Side-chain swaps in a nanobody against a DUF7674 family protein

The target was a DUF7674 family protein from Lactococcus taiwanensis.

Target sequence: MINYDNANYVLINKFPKMREIYLEDEDYYEDLPYLFYESEFTPYIMKLIDTNSITQLKEVFEFIEKLLEMGDERLRTLVGVSVVESLFFENKFMENFEELSKLMGKHTLMEFHQCTDFKNRIENEQKK

Starting nanobody, numbered sequentially along the chain: EVQLVESGGGLVQAGGSLRLSCVASGISYSLFNMAWYRQPPGNERDWVATILSDVKFYADSVKGRFTVSRDNAKNTLYLQMNSLEPEDTATYYCWDIVRNIWGQGTLVTVSS

Structure prediction before any mutation:
Amino acid sequence: MINYDNANYVLINKFPKMREIYLEDEDYYEDLPYLFYESEFTPYIMKLIDTNSITQLKEVFEFIEKLLEMGDERLRTLVGVSVVESLFFENKFMENFEELSKLMGKHTLMEFHQCTDFKNRIENEQKK
Amino acid sequence: EVQLVESGGGLVQAGGSLRLSCVASGISYSLFNMAWYRQPPGNERDWVATILSDVKFYADSVKGRFTVSRDNAKNTLYLQMNSLEPEDTATYYCWDIVRNIWGQGTLVTVSS
């Protein structure tokens, strides 16, 4: 079962590097999945982009797709805010989006679509 | 510098069809992550369709009637519009999401 309450557990069981980081300060992260995902998982993804680590990026985006497809509403919100939206506003991520989007499933692409539409609405309002 | 140029707009009767094109000018250009928006006369710009990689998304008002597609060999994005209604009257724009580049638009007028 994948849900918000076990979000940190699911992440650290999948990625040994995330487990290493989590166990170094377990009390800090235990009840703060937004913090753990945004401050540790998203930068981990950015590091994989920097090193052109395609195999690991495939695993990451398969994992993200699984969370979005099979997780509860709170988990989807967590992933949408702390991972997808955070990546969307990283210039280096967007510079690579064409290639990275080939690794994404439809649920992940839906989240990015929502970010693109949101950006467009904000930019139109600011022109007024 | 890359420019997007829409074409294919015009006057059509309700129930008719049009195919809009969006061509990237200049050097070979990827249309991998693109969207169509439209601006009805006197109104705000509305989202119509998005293509991200192989996945297509449509506004509820056009779902089943409009199809977005791309032909990378021709460096062209398409919007096939079927069963047109007067409410589809608008200036249609293509948008390169990653590069944040808009075309200048092509006018579609659907008469009753």
């Amino acid at each position: 079962m994948i849900n918000y309450d076990n979000a940190n557990y699911v992440l650290i069981n999948k990625f040994p590097k995330m487990r290493e980081i989590y166990l170094e300060d377990e009390d800090y992260y235990e009840d703060l999945p937004y913090l753990f995902y945004e401050s540790e998982f998203t930068p981990y993804i950015m590091k994989l982009i920097d090193t052109n680590s395609i195999t690991q990026l495939k695993e990451v985006f398969e994992f993200i797709e699984k969370l979005l497809e099979m997780g509860d509403e709170r988990l989807r919100t967590l992933v949408g805010v702390s991972v997808v939206e955070s990546l969307f506003f990283e210039n280096k991520f967007m510079e690579n989006f064409e290639e990275l989007s080939k690794l994404m499933g439809k649920h992940t692409l839906m989240e990015f679509h929502q970010c693109t539409d949101f950006k467009n609405r904000i930019e139109n309002e600011q022109k007024k | 510098e890359v420019q997007l140029v829409e074409s294919g707009g015009g006057l059509v009767q309700a129930g008719g069809s049009l195919r809009l094109s969006c061509v990237a000018s200049g050097i070979s250009y990827s249309l991998f992550n693109m969207a169509w928006y439209r601006q009805p006369p006197g109104n705000e710009r509305d989202w119509v369709a998005t293509i991200l990689s192989d996945v297509k998304f449509y506004a509820d008002s056009v779902k089943g009637r409009f199809t977005v597609s791309r032909d990378n060999a021709k460096n062209t994005l398409y919007l096939q519009m079927n069963s047109l209604e007067p409410e589809d009257t608008a200036t249609y724009y293509c948008w390169d999401i990653v590069r944040n580049i808009w075309g200048q638009g092509t006018l579609v007028t659907v008469s009753s």

All structures and outcomes here were computed, and none was checked by experiment.

1. We begin with V98L, in the binder's CDR3 loop, where Val98 rested against the target's Phe97. The swap was predicted to be harmful. With leucine, the nanobody could not be placed reliably on the target. Both side chains are hydrophobic, but leucine reaches farther and branches differently, so the space beside that ring may have suited only the more compact one. The starting design stayed.

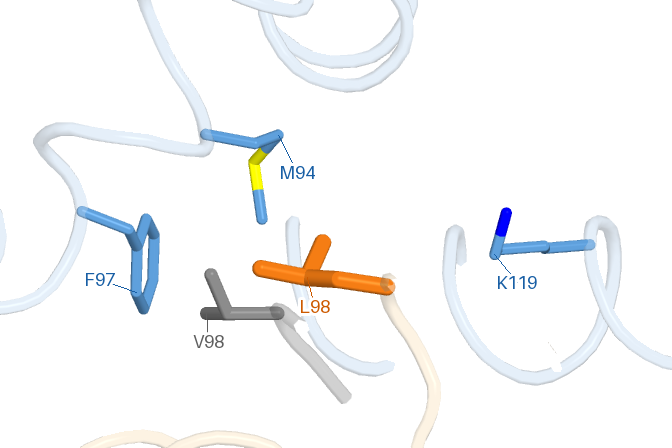
V98L is shown near the target's Met94, Phe97 and Lys119, with the old side chain gray, the new one orange and target residues blue. These views use one predicted model apiece and draw its polar contacts as dashes; only those that persist from model to model count as bonds in the text.

2. Two positions along came N100Y. The binder's Asn100 only grazed the target's Lys119 and Glu123. This swap was predicted to be helpful, giving a new best design so far. Tyr100 lay against both residues. Lysine and glutamate carry their charges on hydrocarbon stalks, and a broad ring probably covered those stalks better than a short amide could.

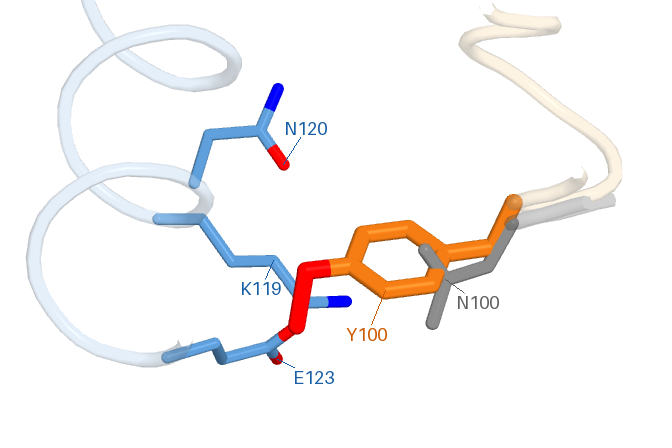
N100Y is shown with the target's Lys119, Asn120 and Glu123.

3. With Tyr100 in place, the next design was S53N+I97V. Ser53, in the binder's CDR2, brushed the target's Ser101, while Ile97, in CDR3, sat against Thr116. Together the swaps were predicted to be helpful, and both were carried forward. Asn53 lightly touched Ser101 and Lys102, and Val97 kept the contact with Thr116. Such small differences do not explain the gain, and neither swap was tried alone, so we cannot divide the credit.

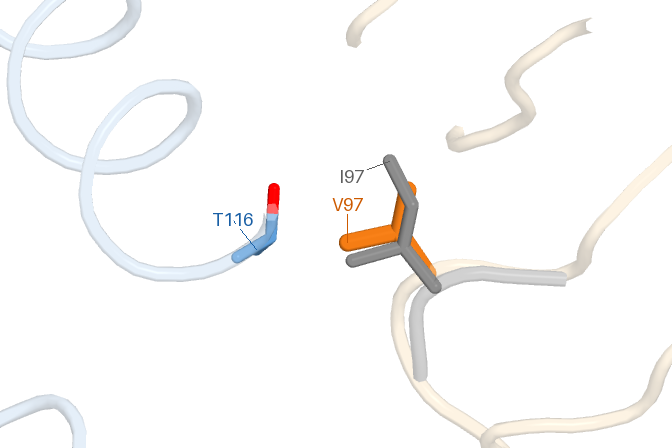
I97V is shown beside the target's Thr116.

4. Now consider L52D. Leu52, in the binder's CDR2, nestled against the target's Leu109 and His113. The prediction was that this swap would be very harmful, and it was dropped. No trustworthy bound arrangement emerged. Aspartate offers little hydrophobic surface, and burying its charge beside a leucine would probably cost it favorable contacts with water.

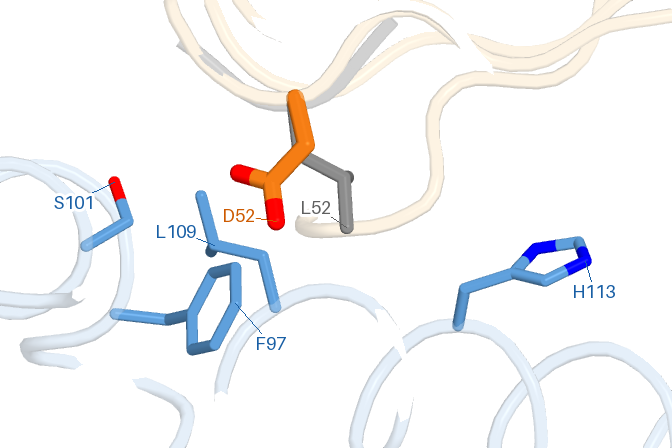
L52D, laid onto the earlier design's pose, is shown with the target's Phe97, Ser101, Leu109 and His113.

5. In the same loop came F57S. The binder's Phe57 lay across the target's Leu109 and Met110. This swap was predicted to be very harmful and was not kept. Ser57 still met Met110 but no longer reached Leu109, and the binder's Thr50 stopped packing against His113. A small polar side chain probably left much of this hydrophobic patch uncovered.

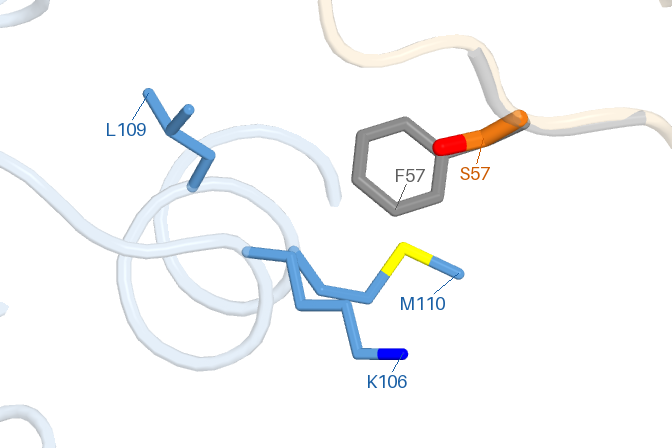
F57S is shown with the target's Lys106, Leu109 and Met110.

6. The next swap was T50K. The binder's Thr50 both hydrogen-bonded to the target's His113 and pressed against it. Lysine was predicted to be highly harmful here, so threonine stayed. The placement of the nanobody became uncertain. A short side chain with a hydroxyl could serve both roles at close range, whereas a long, charged one may have found no room.

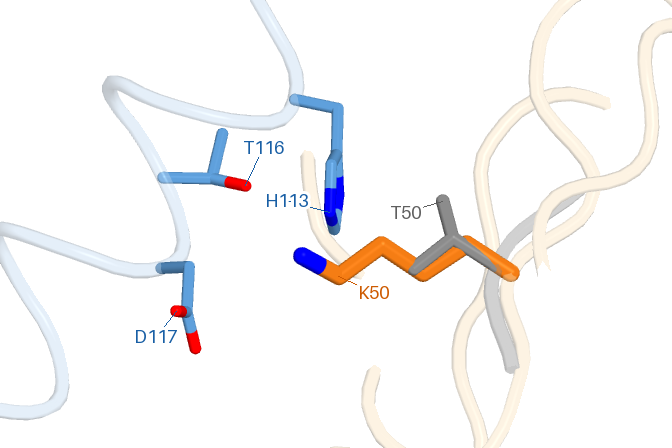
T50K, laid onto the earlier design's pose, is shown with the target's His113, Thr116 and Asp117.

7. We move to CDR1 for N33I, where the binder's Asn33 leaned on the target's Phe97. The swap was predicted to be very harmful and was discarded. Ile33 still touched Phe97, but the surrounding contacts shifted. The binder's Phe32 and Leu52 now met that ring too, and its Asn53 hydrogen-bonded to Ser101. Meanwhile its Val98 left Phe97, its Phe32 left Lys102, and its Glu44 lost a salt bridge to Lys128. A hydrophobic residue might seem a natural partner for phenylalanine, yet this branched one apparently disturbed how the binder sat.

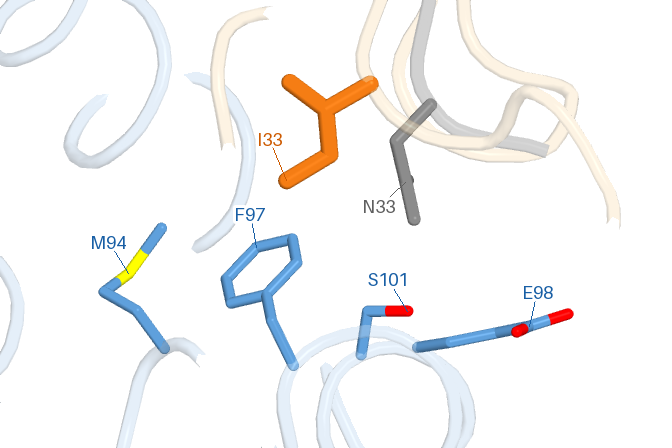
N33I is shown with the target's Met94, Phe97, Glu98 and Ser101.

8. Then came L52P, replacing the binder leucine that contacted the target's Leu109 and His113. Proline was predicted to be severely harmful, and the best design so far was unchanged. There was no dependable model of the complex. Proline is uncharged, but it lacks leucine's reach and constrains the backbone, and either property could have spoiled the fit of CDR2.

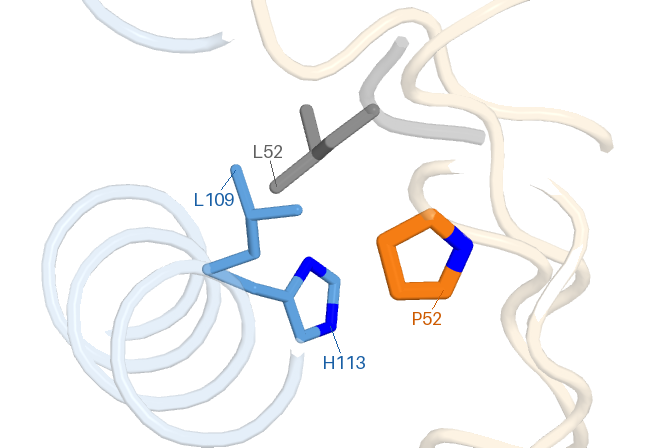
L52P is shown with the target's Leu109 and His113.

9. The following design combined L52D+V55N in CDR2. The binder's Leu52 touched the target's Leu109 and His113, and its Val55 touched Lys106 and Leu109. The pair was predicted to be very harmful, so neither was kept. Again the nanobody found no convincing position. Two hydrophobic partners of Leu109 had become polar, but L52D had already done comparable damage alone, so this told us little about position 55.

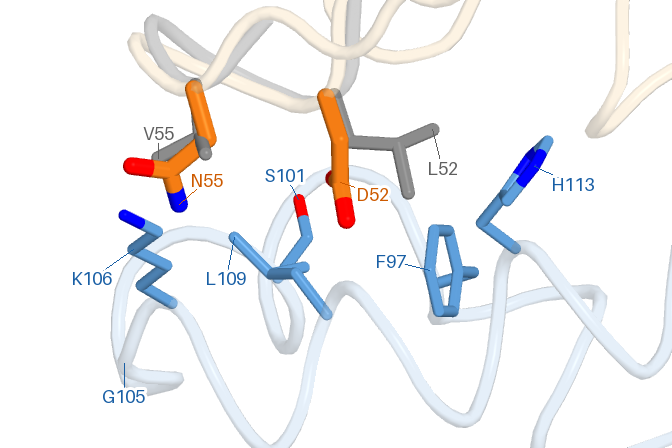
L52D+V55N, laid onto the earlier design's pose, is shown with the target's Phe97, Ser101, Gly105, Lys106, Leu109 and His113.

10. With F57W, a larger ring replaced the binder's Phe57, which covered the target's Leu109 and Met110. This was predicted to be harmful, though less so than serine, and phenylalanine remained. Trp57 contacted both residues as well as His113, so the contacts alone do not account for the decline. Perhaps the patch needed an aromatic surface but accommodated the bulkier ring less comfortably.

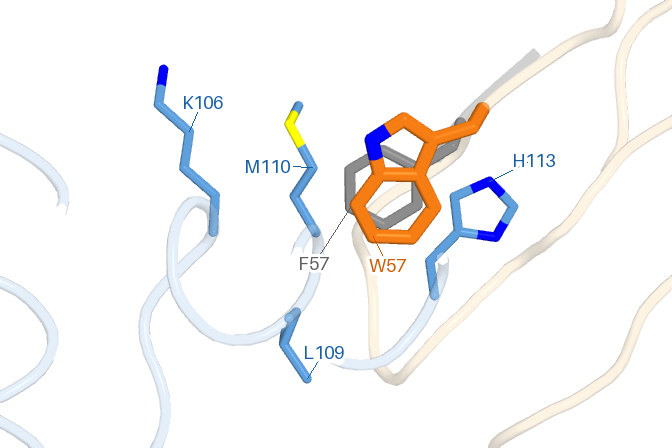
F57W is shown with the target's Lys106, Leu109, Met110 and His113.

11. Next, L52V shortened the binder side chain that rested on the target's Leu109 and His113. Although valine is also hydrophobic, it was predicted to be very harmful and was set aside. Val52 only skimmed Phe97 and Leu109. The binder's Asn33 and Val98 lost Phe97, its Phe32 traded Lys102 for Phe97, and its Asn53 gained a hydrogen bond to Ser101. Its Glu44 also came near the like-charged Glu125. Taken with aspartate and proline, this suggested that position 52 needed leucine's length and shape as well as its hydrophobicity.

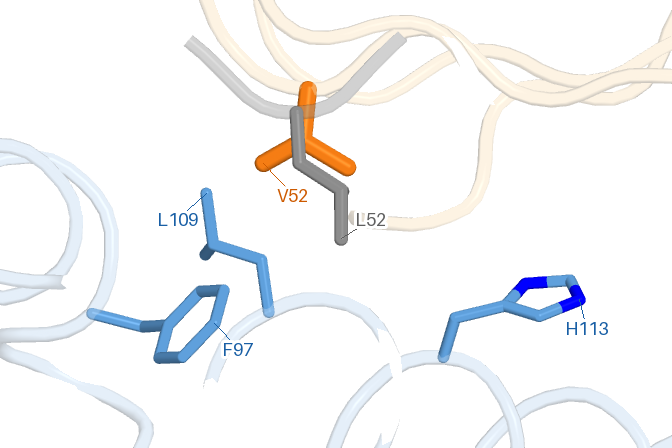
L52V is shown with the target's Phe97, Leu109 and His113.

12. Back in CDR1, N33E replaced the binder asparagine that lay against the target's Phe97. Glutamate was predicted to be strongly harmful, and Asn33 was retained. The modelled complex was too uncertain to read contacts from. A negative charge near Phe97 and the target's Glu98 may have been unwelcome. Since isoleucine also fared badly, the site seemed to prefer a compact, neutral, polar side chain.

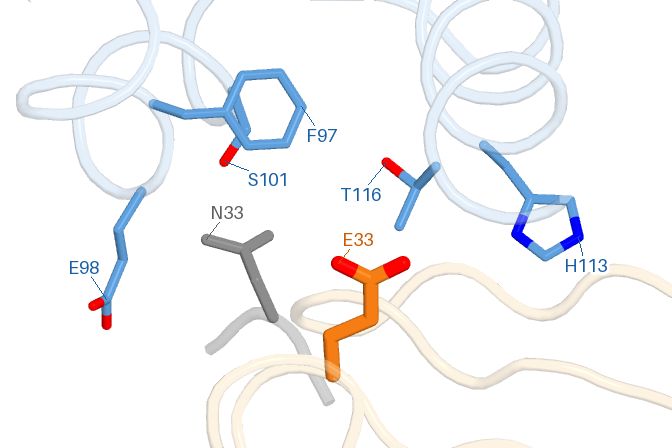
N33E is shown with the target's Phe97, Glu98, Ser101, His113 and Thr116.

13. The design F32L+Y100W changed two loops at once. In the best design so far, the binder's Phe32 touched the target's Glu98 and Lys102, and its Tyr100 lay along Lys119. The combination was predicted to be harmless but no improvement, and it was not adopted. Leu32 kept only Glu98, while Trp100 kept Lys119 and added Phe88. Both swaps may have been neutral, or a loss at one may have offset a gain at the other.

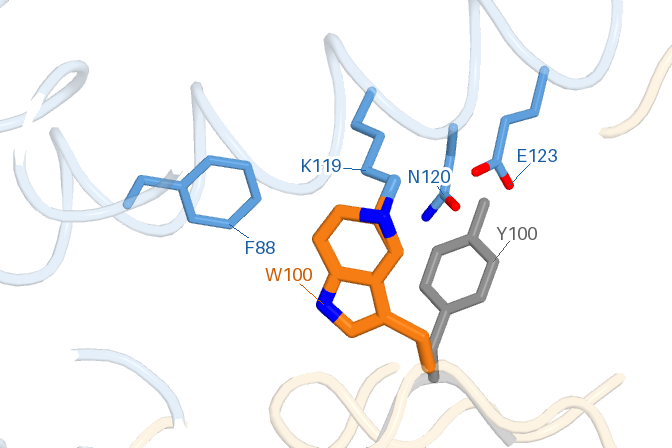
Y100W is shown with the target's Phe88, Lys119, Asn120 and Glu123.

14. Now take W95N, at the base of CDR3. The binder's Trp95 pressed against the target's Thr116 and Asn120. The swap was predicted to be helpful, and this became the best design so far. Asn95 gave up that packing and formed a hydrogen bond to Asn120. Both target residues are polar, so a small amide able to donate and accept hydrogen bonds probably matched this spot better than a bulky ring.

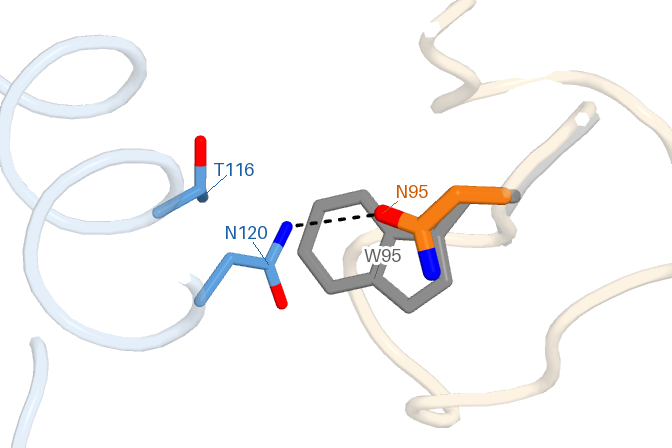
W95N is shown with the target's Thr116 and Asn120.

15. On that background came S30N. Ser30, in the binder's CDR1, hydrogen-bonded to the target's Glu98. Asparagine was predicted to be harmless, with no real gain, so serine stayed. Asn30 made a hydrogen bond to the same glutamate. Either a hydroxyl or an amide can donate to a carboxylate, which probably made the two interchangeable.

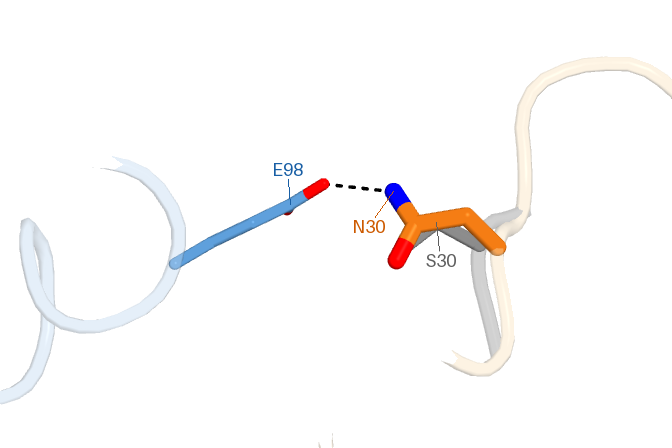
S30N is shown with the target's Glu98.

16. Another design was S28N+N95W. The binder's Ser28 had no lasting contact with the target, and its Asn95 hydrogen-bonded to Asn120. The pair was predicted to be harmful and was not carried forward. Asn28 made no lasting contact either. Trp95 packed against Asn120 in place of the hydrogen bond, and the binder's Phe57 lost a contact with His113. Tryptophan's return was the likelier cause, given design 14, although an effect of S28N could not be excluded.

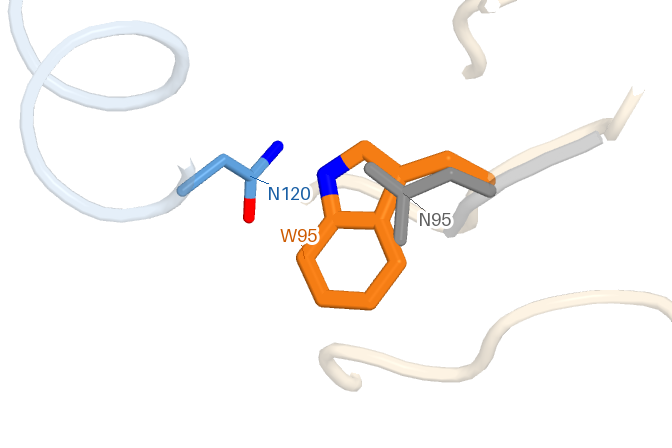
N95W is shown beside the target's Asn120.

The best design overall was design 14, carrying S53N+W95N+I97V+N100Y. Its interface was modelled with confidence and was predicted to be far better than that of the starting nanobody.

Final sequence: EVQLVESGGGLVQAGGSLRLSCVASGISYSLFNMAWYRQPPGNERDWVATILNDVKFYADSVKGRFTVSRDNAKNTLYLQMNSLEPEDTATYYCNDVVRYIWGQGTLVTVSS

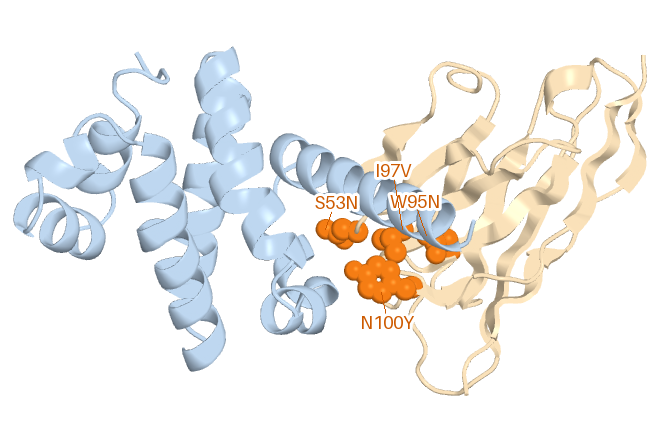
The final complex is shown with the target pale blue, the binder pale orange and the side chains that differ from the start as orange spheres.

So what did this target want from a binder? The predictions favored a closely fitted hydrophobic cover for the helical surface around its Leu109, Met110 and His113. On the binder, that meant leucine at 52 and phenylalanine at 57, with Thr50 hydrogen-bonding to His113. Val55 and Trp47 also touched this surface, though neither was tested alone. Beside the target's Phe97, the predictions favored keeping the binder's compact Asn33 and Val98.

Toward the more polar stretch from Thr116 to Asn120, they favored a small hydrogen-bonding residue at binder position 95 and an aromatic ring at 100, lying along the target's Lys119. Asn53 and Val97 were supported only as a pair, and either serine or asparagine at 30 served the target's Glu98. The framework also took part in the final model, with Tyr37 hydrogen-bonding to the target's Asp117 and Asn120, Trp102 resting on Asn120, and Glu44 forming a salt bridge with Lys128.

The predictions argued against charges at binder positions 33, 50 and 52, against shortening 52 or 57, and against added bulk at 57, 95 or 98. They also disfavored isoleucine at 33: even beside an aromatic ring, this target appeared to value fit above extra hydrophobicity.